Designing a minibinder for large ribosomal subunit protein bL9

Target, bL9 from Pseudomonadota: MSAVELILLQRVENLGQMGDVVKVKPGYARNFLLPQGKAIRANALNRERFERERVQLEALNLKRREEAERLSERMHGLSVVLIRQAGDSGSLYGSVTTRDIAEAATAAGLTVARTQVILENPIKQLGLYDVRVALHPEVSIPVTVNVARSEEEAERQARGEEIGVEKEEPSGFVEEALEETVEAPAEA

Starting binder, 68 residues: GISEEEFESLLRILFYQFEFAFELYLEALEEAGEDEEEEEEEREDFLRFFRAFLRRLERLVEEFEASQ

The site combines hydrophobic surface, including target Val4, Leu6, Leu34, Pro35, Leu57 and Leu60, with charged residues such as target Arg30, Arg41, Arg49, Glu53 and Lys63. The binder meets it with two helices. Every structure and every effect on binding described here comes from computation, not measurement.

Each candidate alters the best design so far, and its changes are carried forward only if it improves on that design. All changes are in the binder.

1. What follows from p.Ser9Ala and p.Glu63Ala, when Ser9 in helix 1 hydrogen-bonds to target Glu53 and Glu63 in helix 2 only grazes target Arg64? The candidate is a poorer predicted binder than the starting design. It cannot be placed reliably on the target. Losing polar groups while adding no bulk may be the cost, though neither change is tested alone.

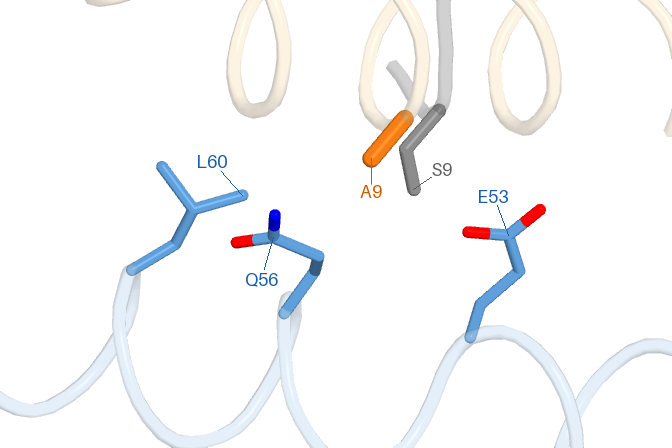
The change p.Ser9Ala with target Glu53, Gln56 and Leu60, showing the old side chain in gray, the new one in orange and target residues in blue. Each close-up shows one of several predicted models, with close polar atoms joined by dashes; only those that persist from model to model count as bonds in the text.

2. How do p.Glu5Ser and p.Ala21Gly fare in helix 1, where Glu5 brushes target Gln56 and Ala21 brushes target Leu34? This candidate is expected to be a stronger binder, and both changes are kept. Ser5 hydrogen-bonds to target Gln56, while Gly21 lightly contacts target Arg30 and Leu34. A short hydroxyl side chain plausibly suits the glutamine amide, but either change could be responsible.

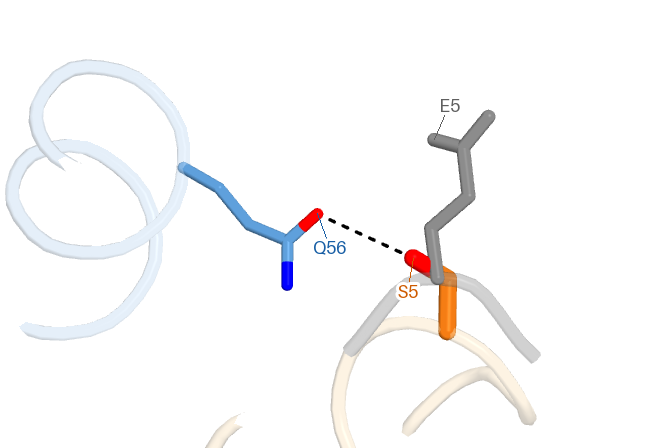
The change p.Glu5Ser beside target Gln56.

3. Binder Ser5 now bonds to target Gln56, and Ile13, also in helix 1, rests against target Leu9, Ile40 and Leu57. What do p.Ser5Ala and p.Ile13Val do? They are predicted to destabilize the complex greatly. Ala5 loses the hydrogen bond, and Val13 contacts target Glu53 and Leu57 but leaves target Leu9 and Ile40. Binder Glu19 gains a salt bridge to target Arg49, yet binder Tyr16 and Gln17 lose hydrogen bonds. The smaller side chains probably loosen the fit of the helix.

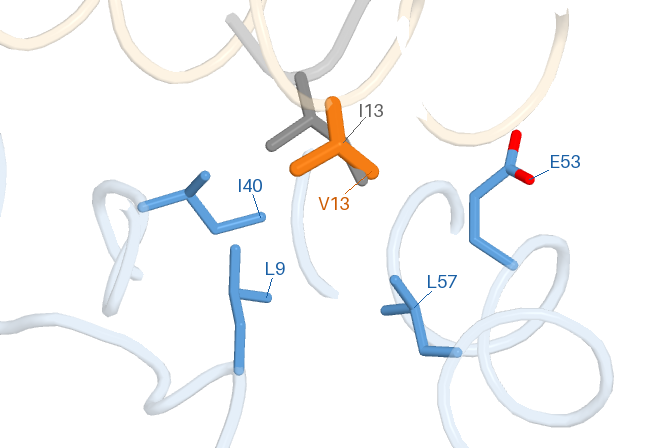
The change p.Ile13Val among target Leu9, Ile40, Glu53 and Leu57.

4. What if p.Ile13Ser, at the same hydrophobic patch, accompanies p.Leu24Ile, where the helix 1 leucine lies against target Arg30? The result is a far poorer predicted binder, with no dependable placement. Serine is small and polar, so it probably covers the patch badly, although the branching of Ile24 near the backbone may also matter.

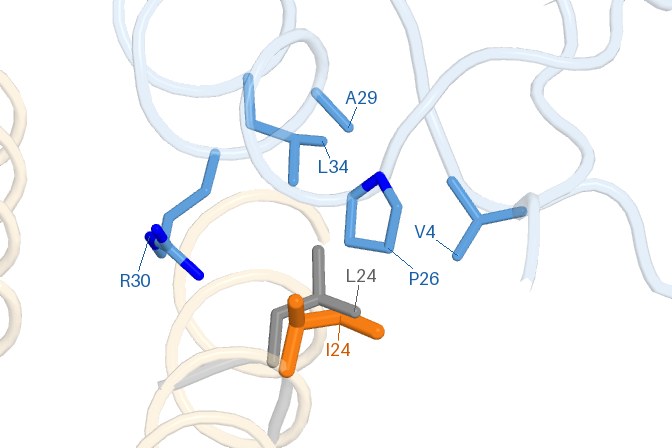
The change p.Leu24Ile, overlaid on the earlier design's pose, near target Pro26, Arg30 and Leu34.

5. In helix 2, Asp45 forms a salt bridge with target Arg30, and Arg56 hydrogen-bonds to the backbone of target Leu34. What comes of p.Asp45Gln with p.Arg56Val? A much weaker binder is expected, and its position on the target is uncertain. Glutamine lacks the charge and valine's side chain cannot donate a hydrogen bond, so both attachments are probably lost.

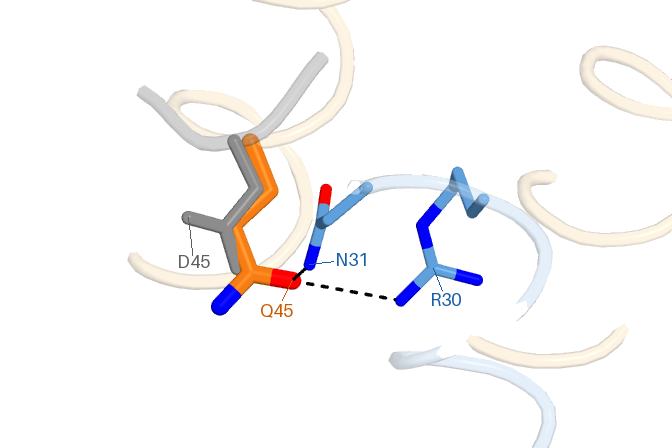
The change p.Asp45Gln with target Arg30 and Asn31.

6. How do p.Arg51Lys and p.Leu60Asp affect helix 2, where binder Arg51 has no lasting target contact and binder Leu60 just reaches target Arg64? Together they are predicted to destabilize the complex. The binder sits differently, and neither new residue holds a target contact. The contacts explain little here, though replacing leucine with a charged residue might disturb the binder's own packing.

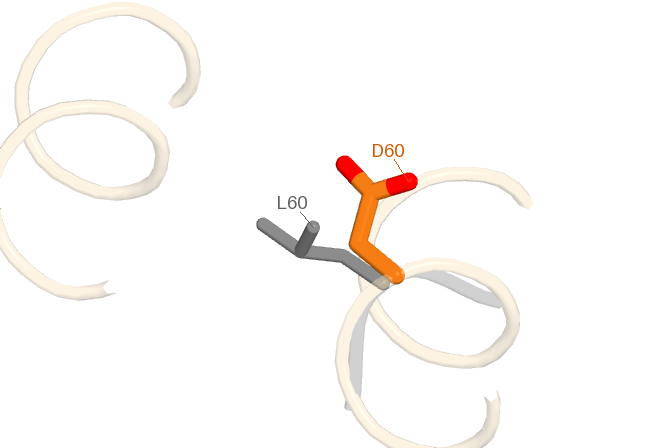
The change p.Leu60Asp, with the old binder overlaid on the new pose and no target residue near enough to draw.

7. Binder Glu6 in helix 1 leans on target Gln56 and Leu60, while Arg59 in helix 2 lies against target Gln116 and hydrogen-bonds to it. What happens with p.Glu6Trp and p.Arg59Leu? The candidate is a far poorer predicted binder. No trustworthy arrangement emerges. Tryptophan may be too bulky beside the target helix, and leucine cannot supply arginine's hydrogen bond.

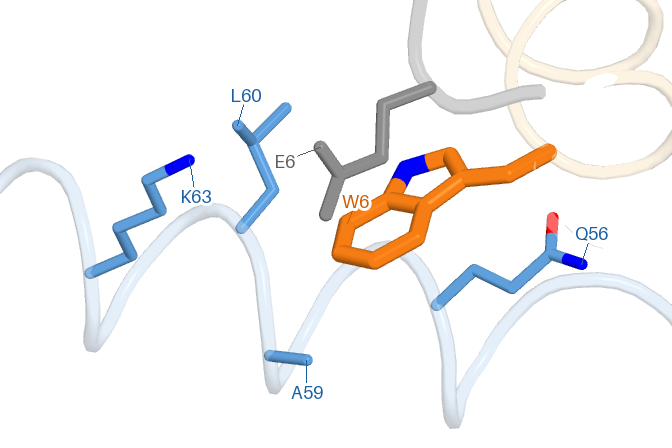
The change p.Glu6Trp beside target Gln56, Ala59, Leu60 and Lys63.

8. What is the effect of p.Tyr16Leu and p.Arg56Tyr, given that Tyr16 in helix 1 rests on and hydrogen-bonds to target Arg49, and binder Arg56 bonds to the backbone of target Leu34? The pair is predicted to destabilize the complex severely, leaving its geometry unresolved. Candidate 5 also removes Arg56, which suggests that this long hydrogen-bond donor matters, although neither candidate isolates it.

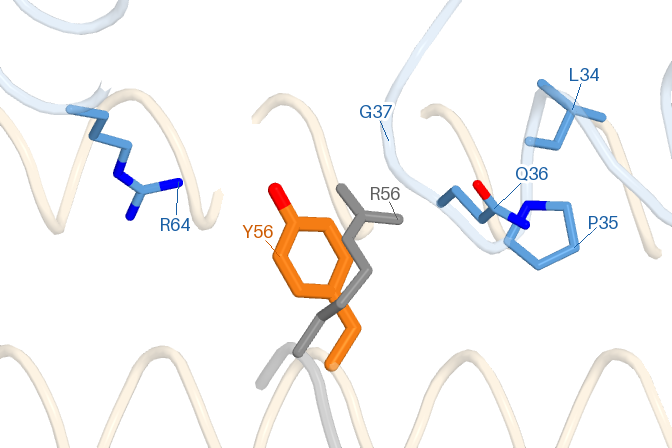
The change p.Arg56Tyr near target Leu34, Pro35, Gln36 and Gly37.

9. With binder Glu6 against target Gln56 and Leu60, and binder Leu24 against target Arg30, what do p.Glu6Pro and p.Leu24Met bring? This candidate is expected to be a much weaker binder. Its contacts cannot be assigned with confidence. Proline lacks the backbone hydrogen that helices use for bonding and may distort helix 1, obscuring any effect of methionine.

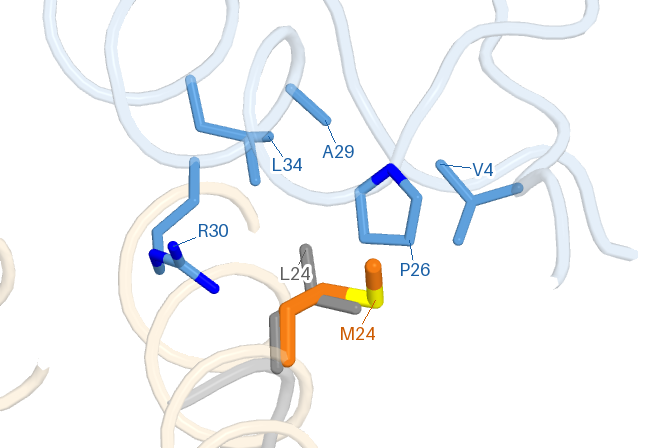
The change p.Leu24Met, overlaid on the earlier design's pose, near target Ala29, Arg30 and Leu34.

10. Starting from those same contacts, how does p.Glu6Pro fare alongside p.Leu24Gln? It gives a far poorer predicted binder than the best design so far, again without a reliable placement. The shared proline is a reasonable suspect, but both candidates also give up Leu24.

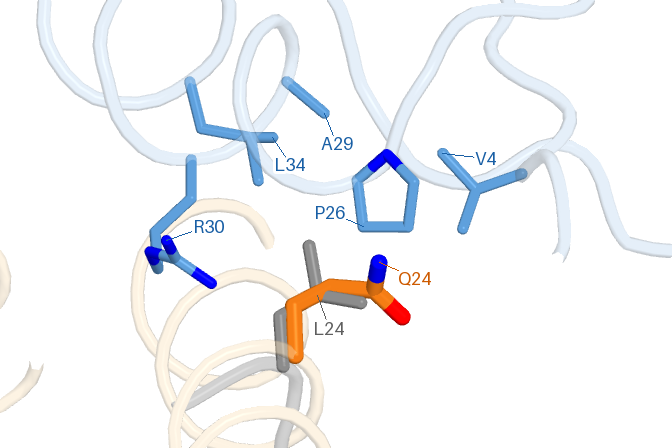
The change p.Leu24Gln, overlaid on the earlier design's pose, near target Val4, Arg30 and Leu34.

11. Target Arg30 touches binder Leu24 and forms a salt bridge with Glu42 in helix 2. What do p.Leu24Ala and p.Glu42Ala mean for the complex? They are predicted to destabilize it greatly, and no clear binding arrangement is found. Alanine offers neither leucine's bulk nor glutamate's charge, so the target arginine probably loses support from both helices.

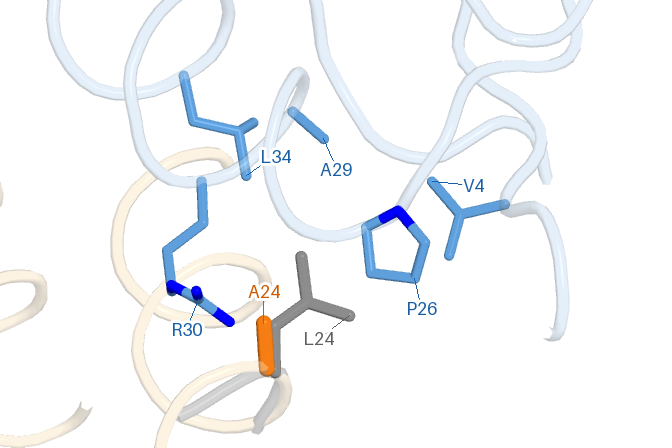
The change p.Leu24Ala, overlaid on the earlier design's pose, near target Pro26, Ala29 and Arg30.

12. In helix 2, Arg55 touches target Thr115 close to the like-charged target Arg114, and Glu63 forms a salt bridge with target Arg64 in the best design so far. What about p.Arg55Gln with p.Glu63Arg? The candidate is expected to be a much weaker binder, and where it sits is unclear. Glutamine could relieve repulsion at position 55, but Arg63 probably turns an attraction into a repulsion.

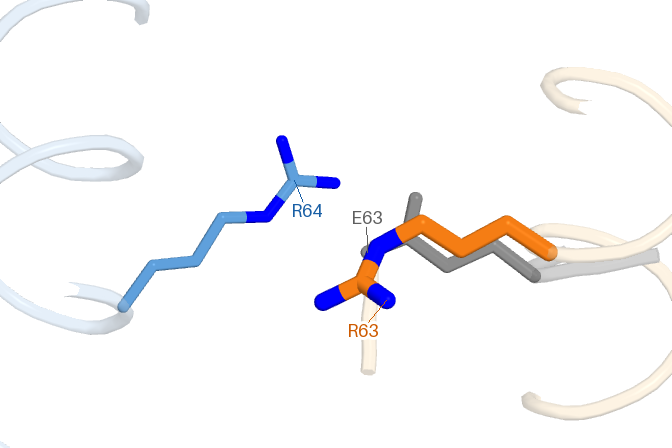
The change p.Glu63Arg with target Arg64.

13. How do p.Gly1Ala and p.Glu63Gln fare, when the backbone of Gly1 in the binder's opening loop hydrogen-bonds to target Lys63 and binder Glu63 pairs with target Arg64? They make a far poorer predicted binder. Ala1 only skims target Lys63, and Gln63 has no persistent contact. Binder Glu27 gains a salt bridge to target Arg41, while binder Tyr16 loses its hydrogen bond to target Arg49. Losing the hold on neighboring target Lys63 and Arg64 is a plausible cause.

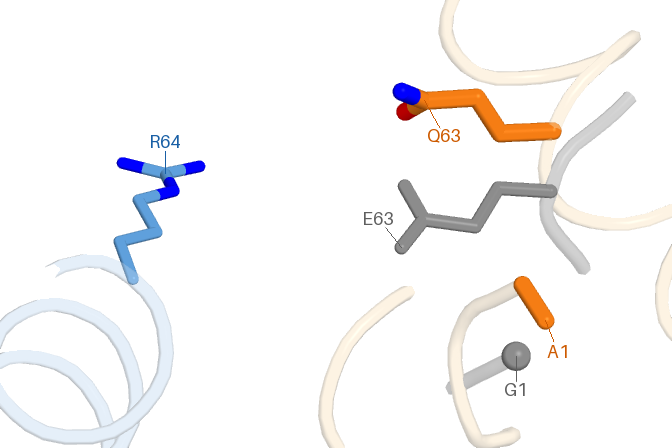
The candidate carrying p.Gly1Ala and p.Glu63Gln, with target Arg64 drawn.

14. What results from p.Glu6Asp and p.Tyr25Phe in helix 1, where Glu6 contacts target Gln56 and Leu60 and Tyr25 grazes target Arg30? The candidate is a better predicted binder and becomes the best design so far. Asp6 hydrogen-bonds to target Gln56 while staying against target Leu60, and Phe25 settles onto target Arg30. Binder Ser9 loses its bond to target Glu53, and binder Ala52 its packing with target Pro35. The shorter acid may meet the glutamine amide better, though phenylalanine could also contribute.

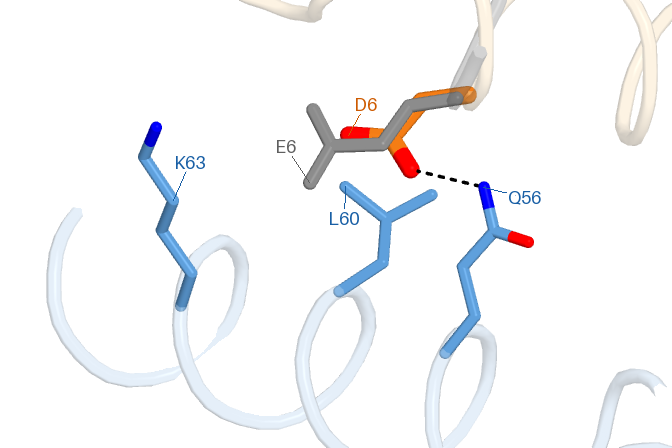
The change p.Glu6Asp beside target Gln56, Leu60 and Lys63.

15. Binder Ser9 now only brushes target Glu53 and Gln56, while binder Tyr16 still rests on and bonds to target Arg49. What do p.Ser9Leu and p.Tyr16Asp do? They are predicted to stabilize the complex, and both are kept. Binder Leu9 nestles against target Glu53, Gln56 and Leu57, and Asp16 hydrogen-bonds to target Asn46. Packing is lost between binder Phe25 and target Arg30, and between binder Arg56 and target Gln36. Leucine probably fills space that serine and alanine cannot, and aspartate may suit the positive charge of nearby target Arg49, but their shares cannot be separated.

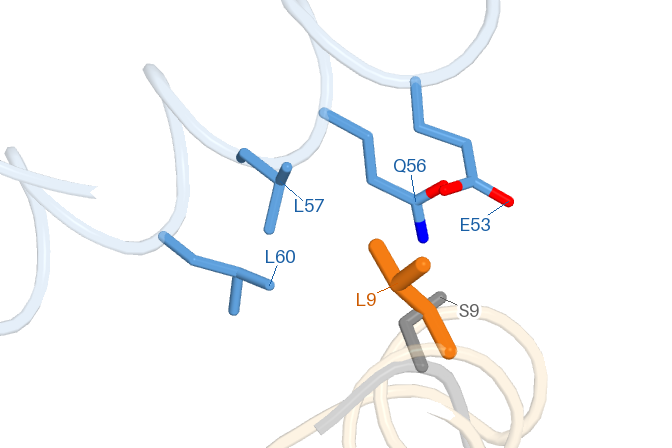
The change p.Ser9Leu among target Glu53, Gln56, Leu57 and Leu60.

Candidate 15 is the best design overall and a far better predicted binder than the start, with a confidently modelled interface. It carries p.Glu5Ser, p.Glu6Asp, p.Ser9Leu, p.Tyr16Asp, p.Ala21Gly and p.Tyr25Phe.

Final sequence: GISESDFELLLRILFDQFEFGFELFLEALEEAGEDEEEEEEEREDFLRFFRAFLRRLERLVEEFEASQ

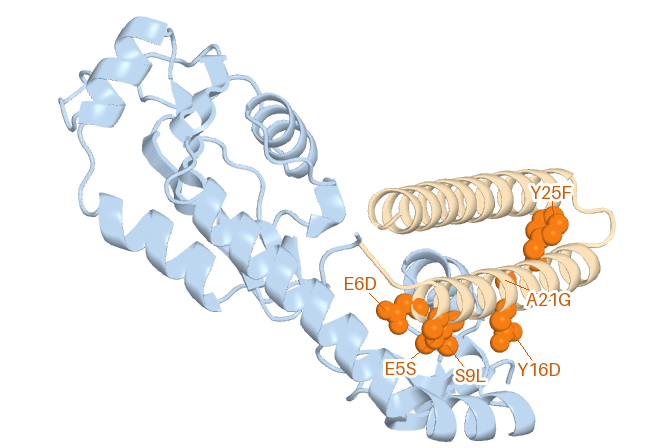
The whole final complex, with the target in pale blue, the binder in pale orange and side chains that differ from the start as orange spheres.

Along the target's helical stretch from Asn46 to Leu60, the predictions favor short polar side chains beside substantial hydrophobic ones. Binder Ser5 and Asp6 hydrogen-bond to target Gln56, and binder Asp16 to target Asn46, while binder Leu9, Leu10 and Ile13 cover target Leu57 and Leu60. They also favor acids at binder positions 42 and 45 and leucine at 24 around target Arg30, an acid at 63 for target Arg64, arginine at 56 for the backbone of target Leu34, and glycine at 1 beside target Lys63.

Other modelled contacts persist but are never tested directly. Binder Phe20 and Phe49 bring aromatic rings to the hydrophobic surface around target Leu34, and binder Gln17 bonds to the backbone of target Ala39. Binder Arg12 and Glu23 pair with target Glu53 and Arg41, respectively.

Because the changes come in pairs, advice on any single position is an inference. With that caution, the predictions favor avoiding smaller residues at binder position 13, proline or tryptophan at 6, aspartate at 60, replacement of Leu24 or Arg56, and removal or reversal of the negative charges that face the target's arginines.